The target was acylphosphatase, with the sequence: MKIRVTAVIRGLVQGVAFRHHTAQQAALNGVAGWVRNRPDGSVEACFEGEEGDVHAQLEWCRRGPAAARVEAVDWREEPYTGECTGFRIRYDHD

The starting design was a 66-residue minibinder, with the sequence: SKAERARIANELLIEIDILSTRIERFTYIAKENKGNSEIRRTALAIVRVLKRERRVVERMLEEVLR

Backbone model:
């Protein structure tokens, strides 16, 4: 079953290569979507794919790369749309 | 060694992420100050310098991964 999730990752998560490692992990899990920095210091991500793969991706986000200190991962499931065709880092904020 | 190269590559990725975060911040500052040409111009000049620095670090990463 395919799902879509939006997540906000909080902690020491910017300037630690979080976005690069998120994209690398998404490729390994077969998960589409995107990741970006928010101005408040958090990282925001969208993950689409098979339910088990998306949850594996979220579990990785709770650990993050070695340089990160993840304090919280807040996420919600959304209806799957399939609008993402790969995984990319976004450099704009919204 | 392979482990040493992986460690160096990760350090370079962290530097790239730091530079990218600063670029995003100063790009945002320029956007928020369209009515003040001195602040906007200074912010964009900083962005250009940071982009050049990031390209240098990106080339170093390419060498490590070669």
């Amino acid at each position: 079953m395919k799902i879509r999730v939006t997540a906000v990752i909080r902690g020491l998560v910017q300037g630690v290569a979080f976005r690069h490692h998120t994209a690398q992990q998404a490729a390994l899990n077969g998960v589409a979507g995107w990741v970006r920095n928010r101005p408040d210091g958090s990282v925001e991500a969208c993950f689409e794919g098979e339910e088990g793969d998306v949850h594996a991706q979220l579990e990785w986000c709770r650990r993050g790369p070695a340089a990160a200190r993840v304090e919280a991962v807040d996420w919600r499931e959304e209806p799957y749309t399939g609008e993402c065709t790969g995984f990319r880092i976004r450099y704009d904020h919204d | 060694s392979k482990a040493e190269r992986a460690r160096i590559a990760n350090e370079l990725l962290i530097e790239i992420d730091i530079l990218s975060t600063r670029i995003e911040r100063f790009t945002y500052i320029a956007k928020e100050n369209k009515g003040n040409s001195e602040i906007r111009r200074t912010a964009l000049a900083i962005v250009r310098v940071l982009k050049r620095e990031r390209r240098v670090v990106e080339r170093m990463l390419e060498e490590v991964l070669r």

All structures and changes in binding described here were computed, and none was measured.

## Mutant 1: I14V

The mutation I14V, in the binder's first helix, made the modelled interaction weaker. Isoleucine had rested against target V16, whereas valine only grazed target G15 and A17. The shorter side chain probably could not reach its hydrophobic partner in this loop. The starting design remained the reference.

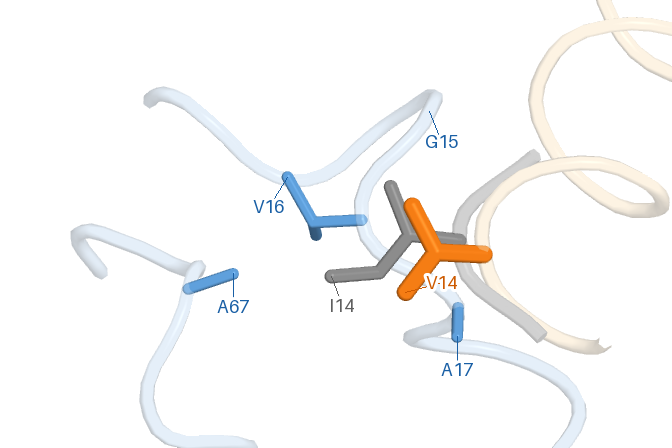
Binder I14V beside target G15, V16, A17 and A67, with the old side chain in gray, the new one in orange and target residues in blue. Each close-up shows one of several predicted models, with close polar atoms joined by dashes; the description keeps to bonds found in a majority of the models.

## Mutant 2: D17T

D17T was predicted to diminish binding sharply. In the reference, binder D17 lay against target G15 and A17, hydrogen-bonded to the backbone of target G15, V16 and A17, and formed a salt bridge with target R19. With threonine, the binder could not be placed reliably, plausibly because a neutral hydroxyl cannot replace a carboxylate that engages both backbone amides and an arginine.

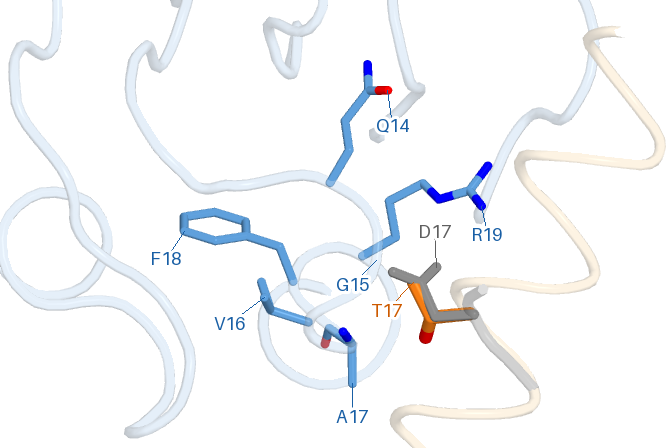
Binder D17T, laid onto the reference pose, with target Q14 through R19.

## Mutant 3: I14Q and I18H

Together, I14Q and I18H had a strongly negative predicted effect. Binder I14 and I18, a helical turn apart, had contacted target V16 and G15, respectively. The mutant gave no dependable model of the complex. Losing nonpolar contact with target V16 may have contributed, but the two mutations could not be judged separately.

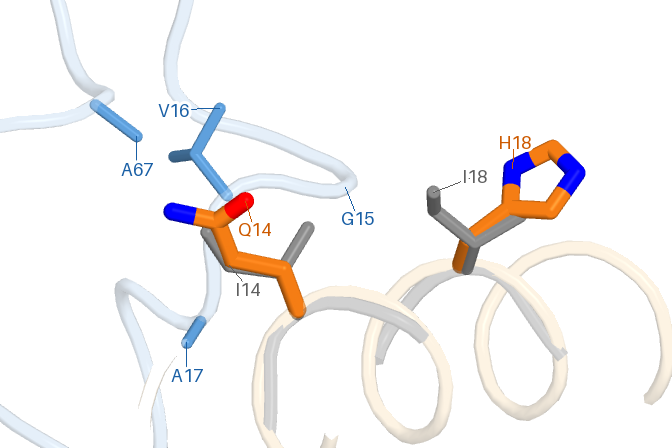
Binder I14Q and I18H, superimposed on the reference pose, with target G15, V16, A17 and A67.

## Mutant 4: N10E and T27V

With N10E and T27V, the modelled interface improved. Binder E10 kept the asparagine's hydrogen bond to target H21 and also packed against that residue. Farther along the first helix, binder V27 met target H93, where threonine had made no lasting contact. Either the longer reach of glutamate or the nonpolar surface of valine could explain the gain. Both mutations were carried forward in the new reference.

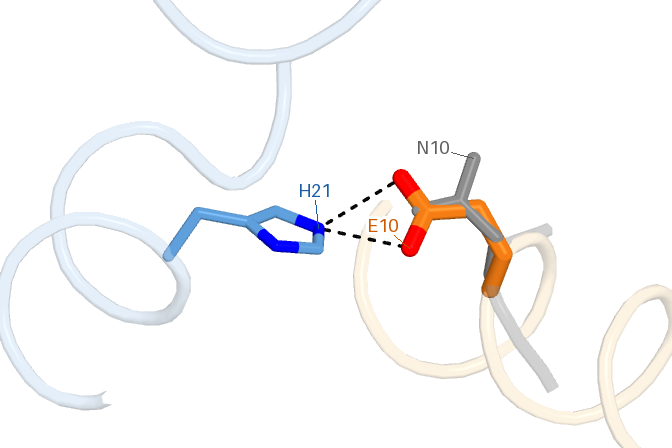
Binder N10E beside target H21.

## Mutant 5: D17M

The modelled interaction became much weaker with D17M, and no reliable binding geometry emerged. Methionine is flexible but uncharged and largely nonpolar, so it presumably could reproduce neither the aspartate's hydrogen bonds to the target loop nor its salt bridge with target R19.

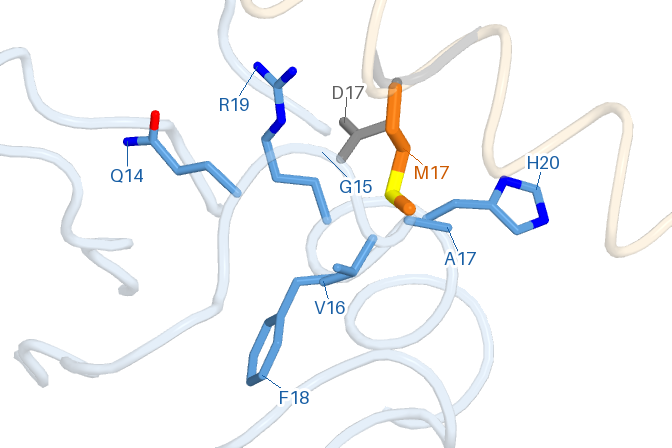
Binder D17M, laid onto the reference pose, with target Q14 through H20.

## Mutant 6: I18N

I18N was predicted to boost binding. Isoleucine had packed against target G15, which asparagine only brushed. Elsewhere, however, binder T21 gained a hydrogen bond to the backbone of target G15, and binder Y28 gained contact with target P39. A less bulky residue at position 18 may have let the helix settle more favorably against the target. This mutant became the reference.

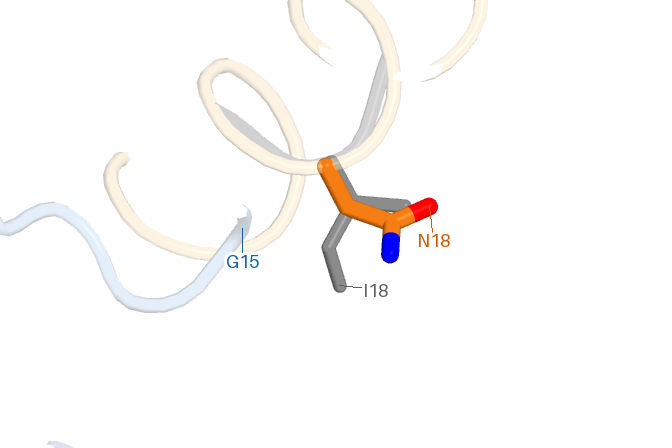
Binder I18N beside target G15.

## Mutant 7: S20Q

The predicted effect of S20Q was positive. Both serine and glutamine at this first-helix position lay against target Y91, so the contacts did not explain the difference, although the longer side chain might cover more of the aromatic ring. S20Q joined N10E, I18N and T27V in the reference.

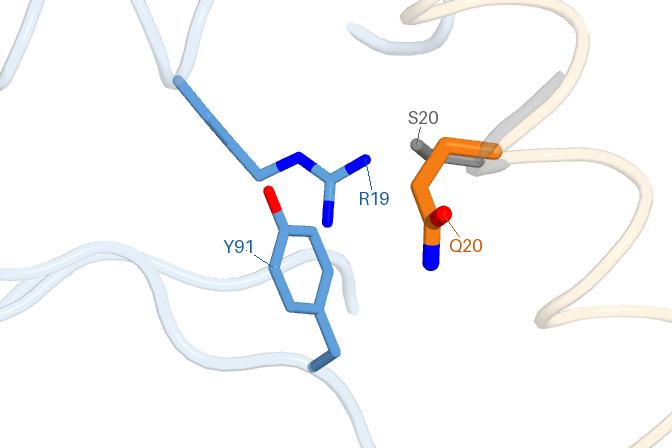
Binder S20Q with target R19 and Y91.

## Mutant 8: Y28E and K51L

When Y28E was combined with K51L, the modelled interface deteriorated. Binder position 28 exchanged packing against target P39 for a hydrogen bond to target H93. Position 51, in the binder's second helix, had no persistent target contact before or after. Aromatic rings pair well with proline, making the lost packing a plausible cause, but an indirect effect of K51L could not be excluded. Neither mutation was kept.

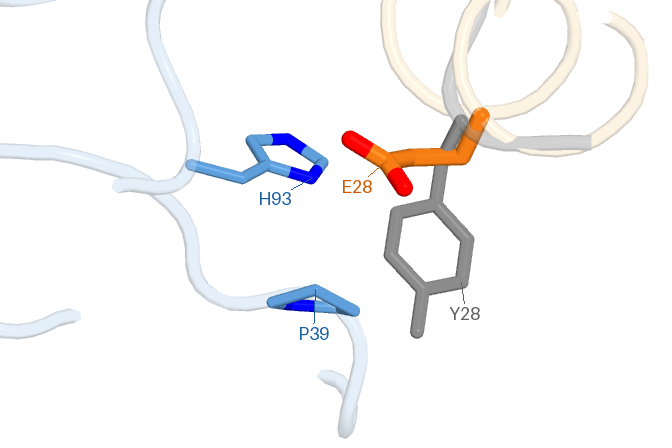
Binder Y28E with target P39 and H93.

## Mutant 9: E24V

E24V made the modelled interaction far weaker. In the reference, binder E24 formed a salt bridge with target R19 and a hydrogen bond with target N37, a strand residue. A valine side chain can make neither, and the mutant's placement on the target was uncertain. This suggested that target R19 was best served by acidic partners at both binder positions 17 and 24.

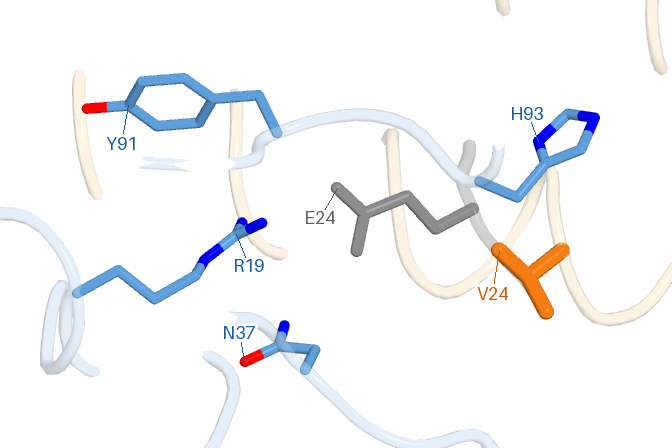
Binder E24V with target R19, N37, Y91 and H93.

## Mutant 10: R25P and K51M

The pair R25P and K51M was predicted to diminish binding. Binder R25 had hydrogen-bonded to target Q14, whereas proline contacted target H93. Binder E24 also lost its hydrogen bond to target N37, and binder Y28 its contact with target P39. Proline may have distorted the first helix and shifted these neighbors. Neither residue at binder position 51 engaged the target consistently, though the effect of K51M was not isolated.

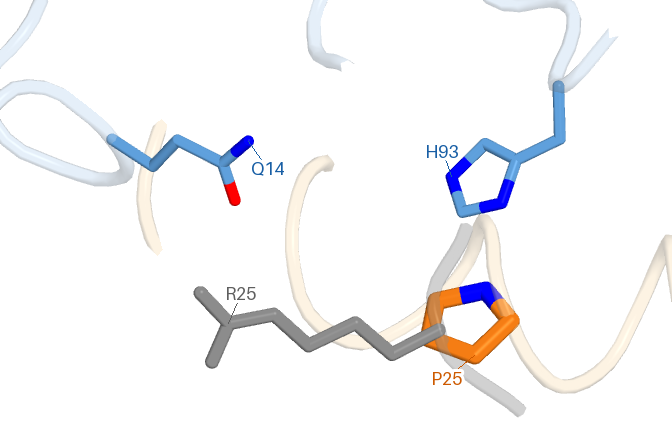
Binder R25P with target Q14 and H93.

## Mutant 11: I14W and R25T

I14W with R25T caused the modelled interface to deteriorate markedly. Tryptophan lay against target A67 instead of the isoleucine's partner, target V16. Threonine lost the arginine's hydrogen bond to target Q14 and found no stable replacement. Both mutations thus removed a contact with the same target loop, and this mutant alone could not show which mattered more.

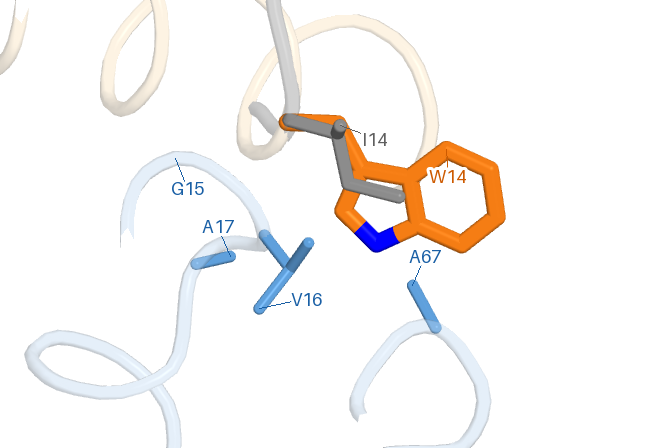
Binder I14W with target G15, V16, A17 and A67.

## Mutant 12: D17Q

For D17Q, the predicted effect was strongly negative, and the complex could not be modelled with confidence. Glutamine can form hydrogen bonds, but it is longer than aspartate and carries no charge. Polarity alone was apparently insufficient to preserve the links to the target's G15–A17 backbone and R19.

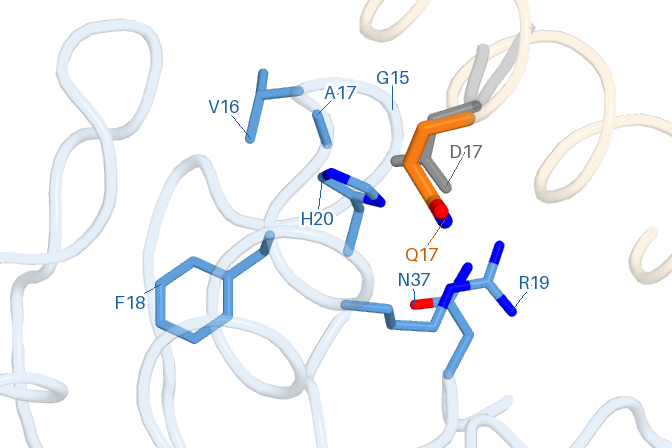
Binder D17Q, superimposed on the reference pose, with target G15 through H20 and N37.

## Mutant 13: T21W

T21W was predicted to diminish binding greatly. Binder T21 had packed against target Q14 while hydrogen-bonding to target N37 and the backbone of target G15. Tryptophan kept the packing and formed its own hydrogen bond to target Q14, but the threonine's bonds disappeared, as did the bond from binder R25 to target Q14. The indole was probably too large for this polar site.

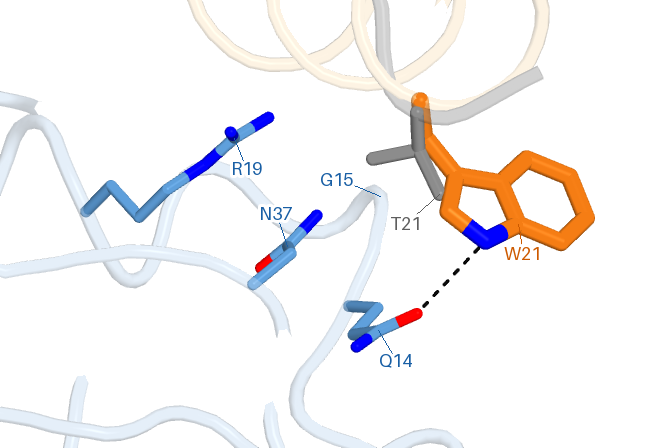
Binder T21W with target Q14, G15, R19 and N37.

## Mutant 14: I14W

On its own, I14W made the modelled interaction much weaker. Tryptophan contacted target A17 and A67 but gave up target V16. This mutation was therefore sufficient for a large predicted loss without R25T. Taken with I14V, the result suggested that the site suited a hydrophobic side chain of about isoleucine's size.

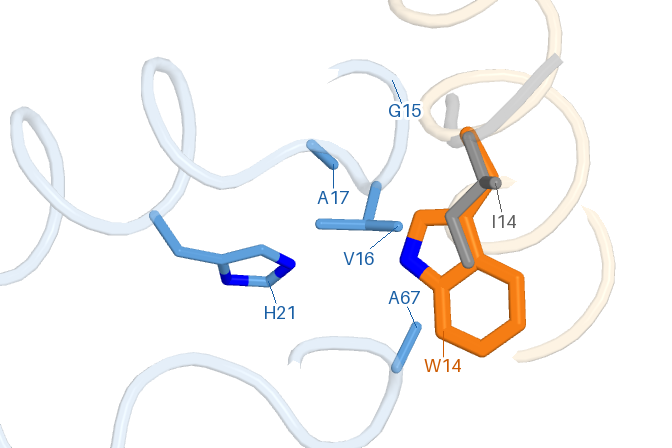
Binder I14W with target G15, V16, A17, H21 and A67.

## Mutant 15: N18T and T21Y

Combining N18T and T21Y had a large negative predicted effect, leaving no trustworthy arrangement of the two proteins. Binder N18 had only skimmed target G15, whereas binder T21 had engaged target Q14, G15 and N37. By analogy with T21W, the aromatic ring at position 21 was the likelier cause, although N18T was not tested alone.

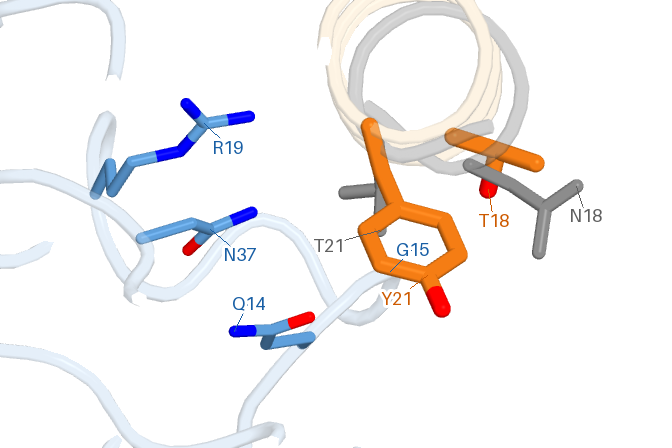
Binder T21Y and N18T with target Q14, G15, R19 and N37.

## Mutant 16: L13A

The modelled interface deteriorated with L13A. Leucine had rested on H20 in a target helix, while alanine made only glancing contact with target A17 and H20. A methyl group probably covered too little of the histidine to replace that packing.

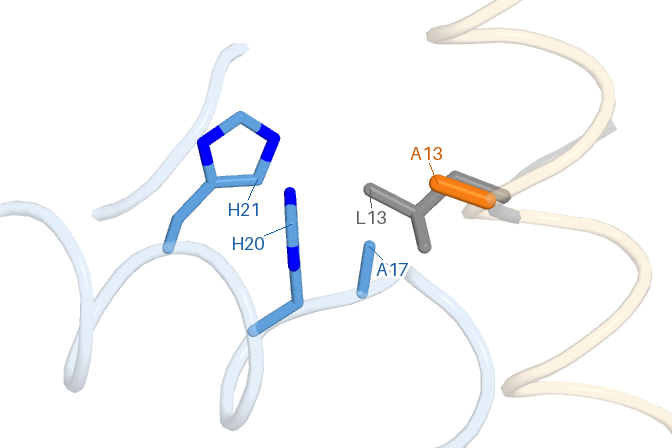
Binder L13A with target A17, H20 and H21.

## Mutant 17: D17E

With D17E, the modelled interaction became far weaker. Glutamate retained the salt bridge with target R19 and the contact with target A17, but lost the hydrogen bonds to the loop backbone and the packing against target G15. Because the charge was unchanged, the extra methylene most likely moved the carboxylate out of alignment with the backbone amides.

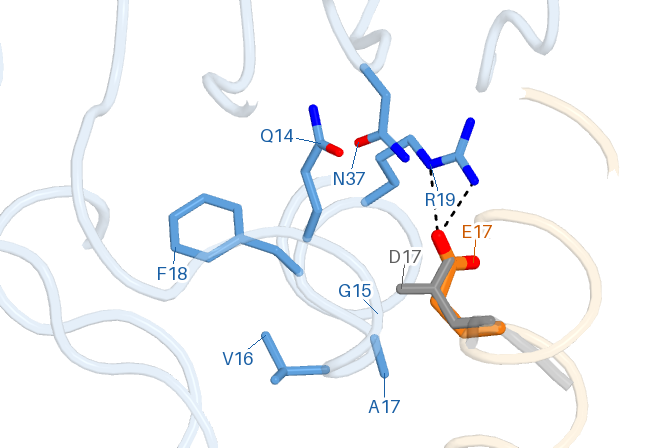
Binder D17E with target Q14 through R19 and N37.

## Mutant 18: E10I

The predicted effect of E10I was negative. Glutamate had both hydrogen-bonded to and packed against target H21, whereas isoleucine maintained no contact with the target. Since the original asparagine had also formed that bond, binder position 10 appeared to favor a polar partner for the histidine. The reference was unchanged.

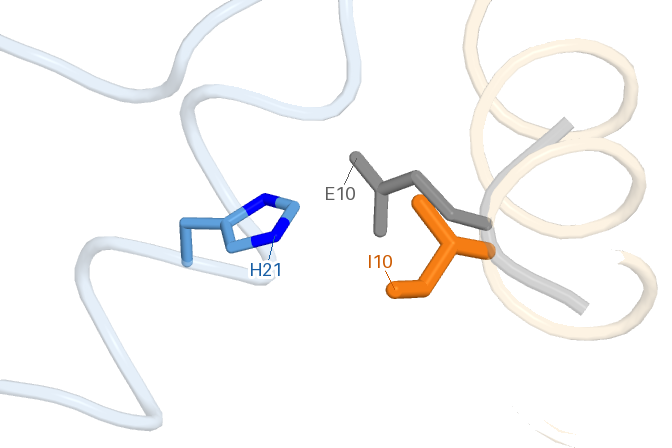
Binder E10I beside target H21.

## Final design and target preferences

The best design was mutant 7, which carried N10E, I18N, S20Q and T27V. It had a confidently modelled interface and was predicted to bind far better than the starting design.

Its sequence was: SKAERARIAEELLIEIDNLQTRIERFVYIAKENKGNSEIRRTALAIVRVLKRERRVVERMLEEVLR

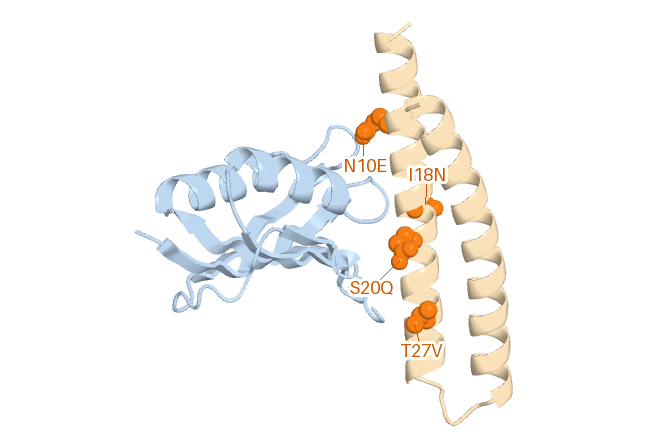
The final complex, with the target in pale blue, the binder in pale orange and side chains that differ from the starting design as orange spheres.

The predictions favored a binder that laid one helix across the target's Q14–A17 loop and neighboring R19. At its center was binder D17, whose short, acidic side chain reached both the loop backbone and the arginine. Every replacement tried there, even glutamate, caused a large predicted loss. The models also favored an acidic residue at binder position 24, for target R19 and N37, and a small hydrogen-bonding residue at binder position 21, for target G15 and N37.

Around this polar core, the preferred binder residues were medium-sized hydrophobic ones at positions 13 and 14, with leucine against target H20 and isoleucine against target V16. Asparagine was favored over isoleucine at binder position 18, beside target G15, and glutamine over serine at binder position 20, beside target Y91. At the edges, binder E10, R25, V27 and Y28 met target H21, Q14, H93 and P39, respectively. These suggested hydrogen-bonding side chains at binder positions 10 and 25 and nonpolar or aromatic ones at 27 and 28, although the evidence for 25, 27 and 28 came only from double mutants.

The predictions disfavored altering binder D17, removing the carboxylate at position 24, shortening the side chains at 13 or 14, and placing large aromatic residues at 14 or 21. Isoleucine at position 10 was also unfavorable in the models, as, probably, was proline within the binding helix.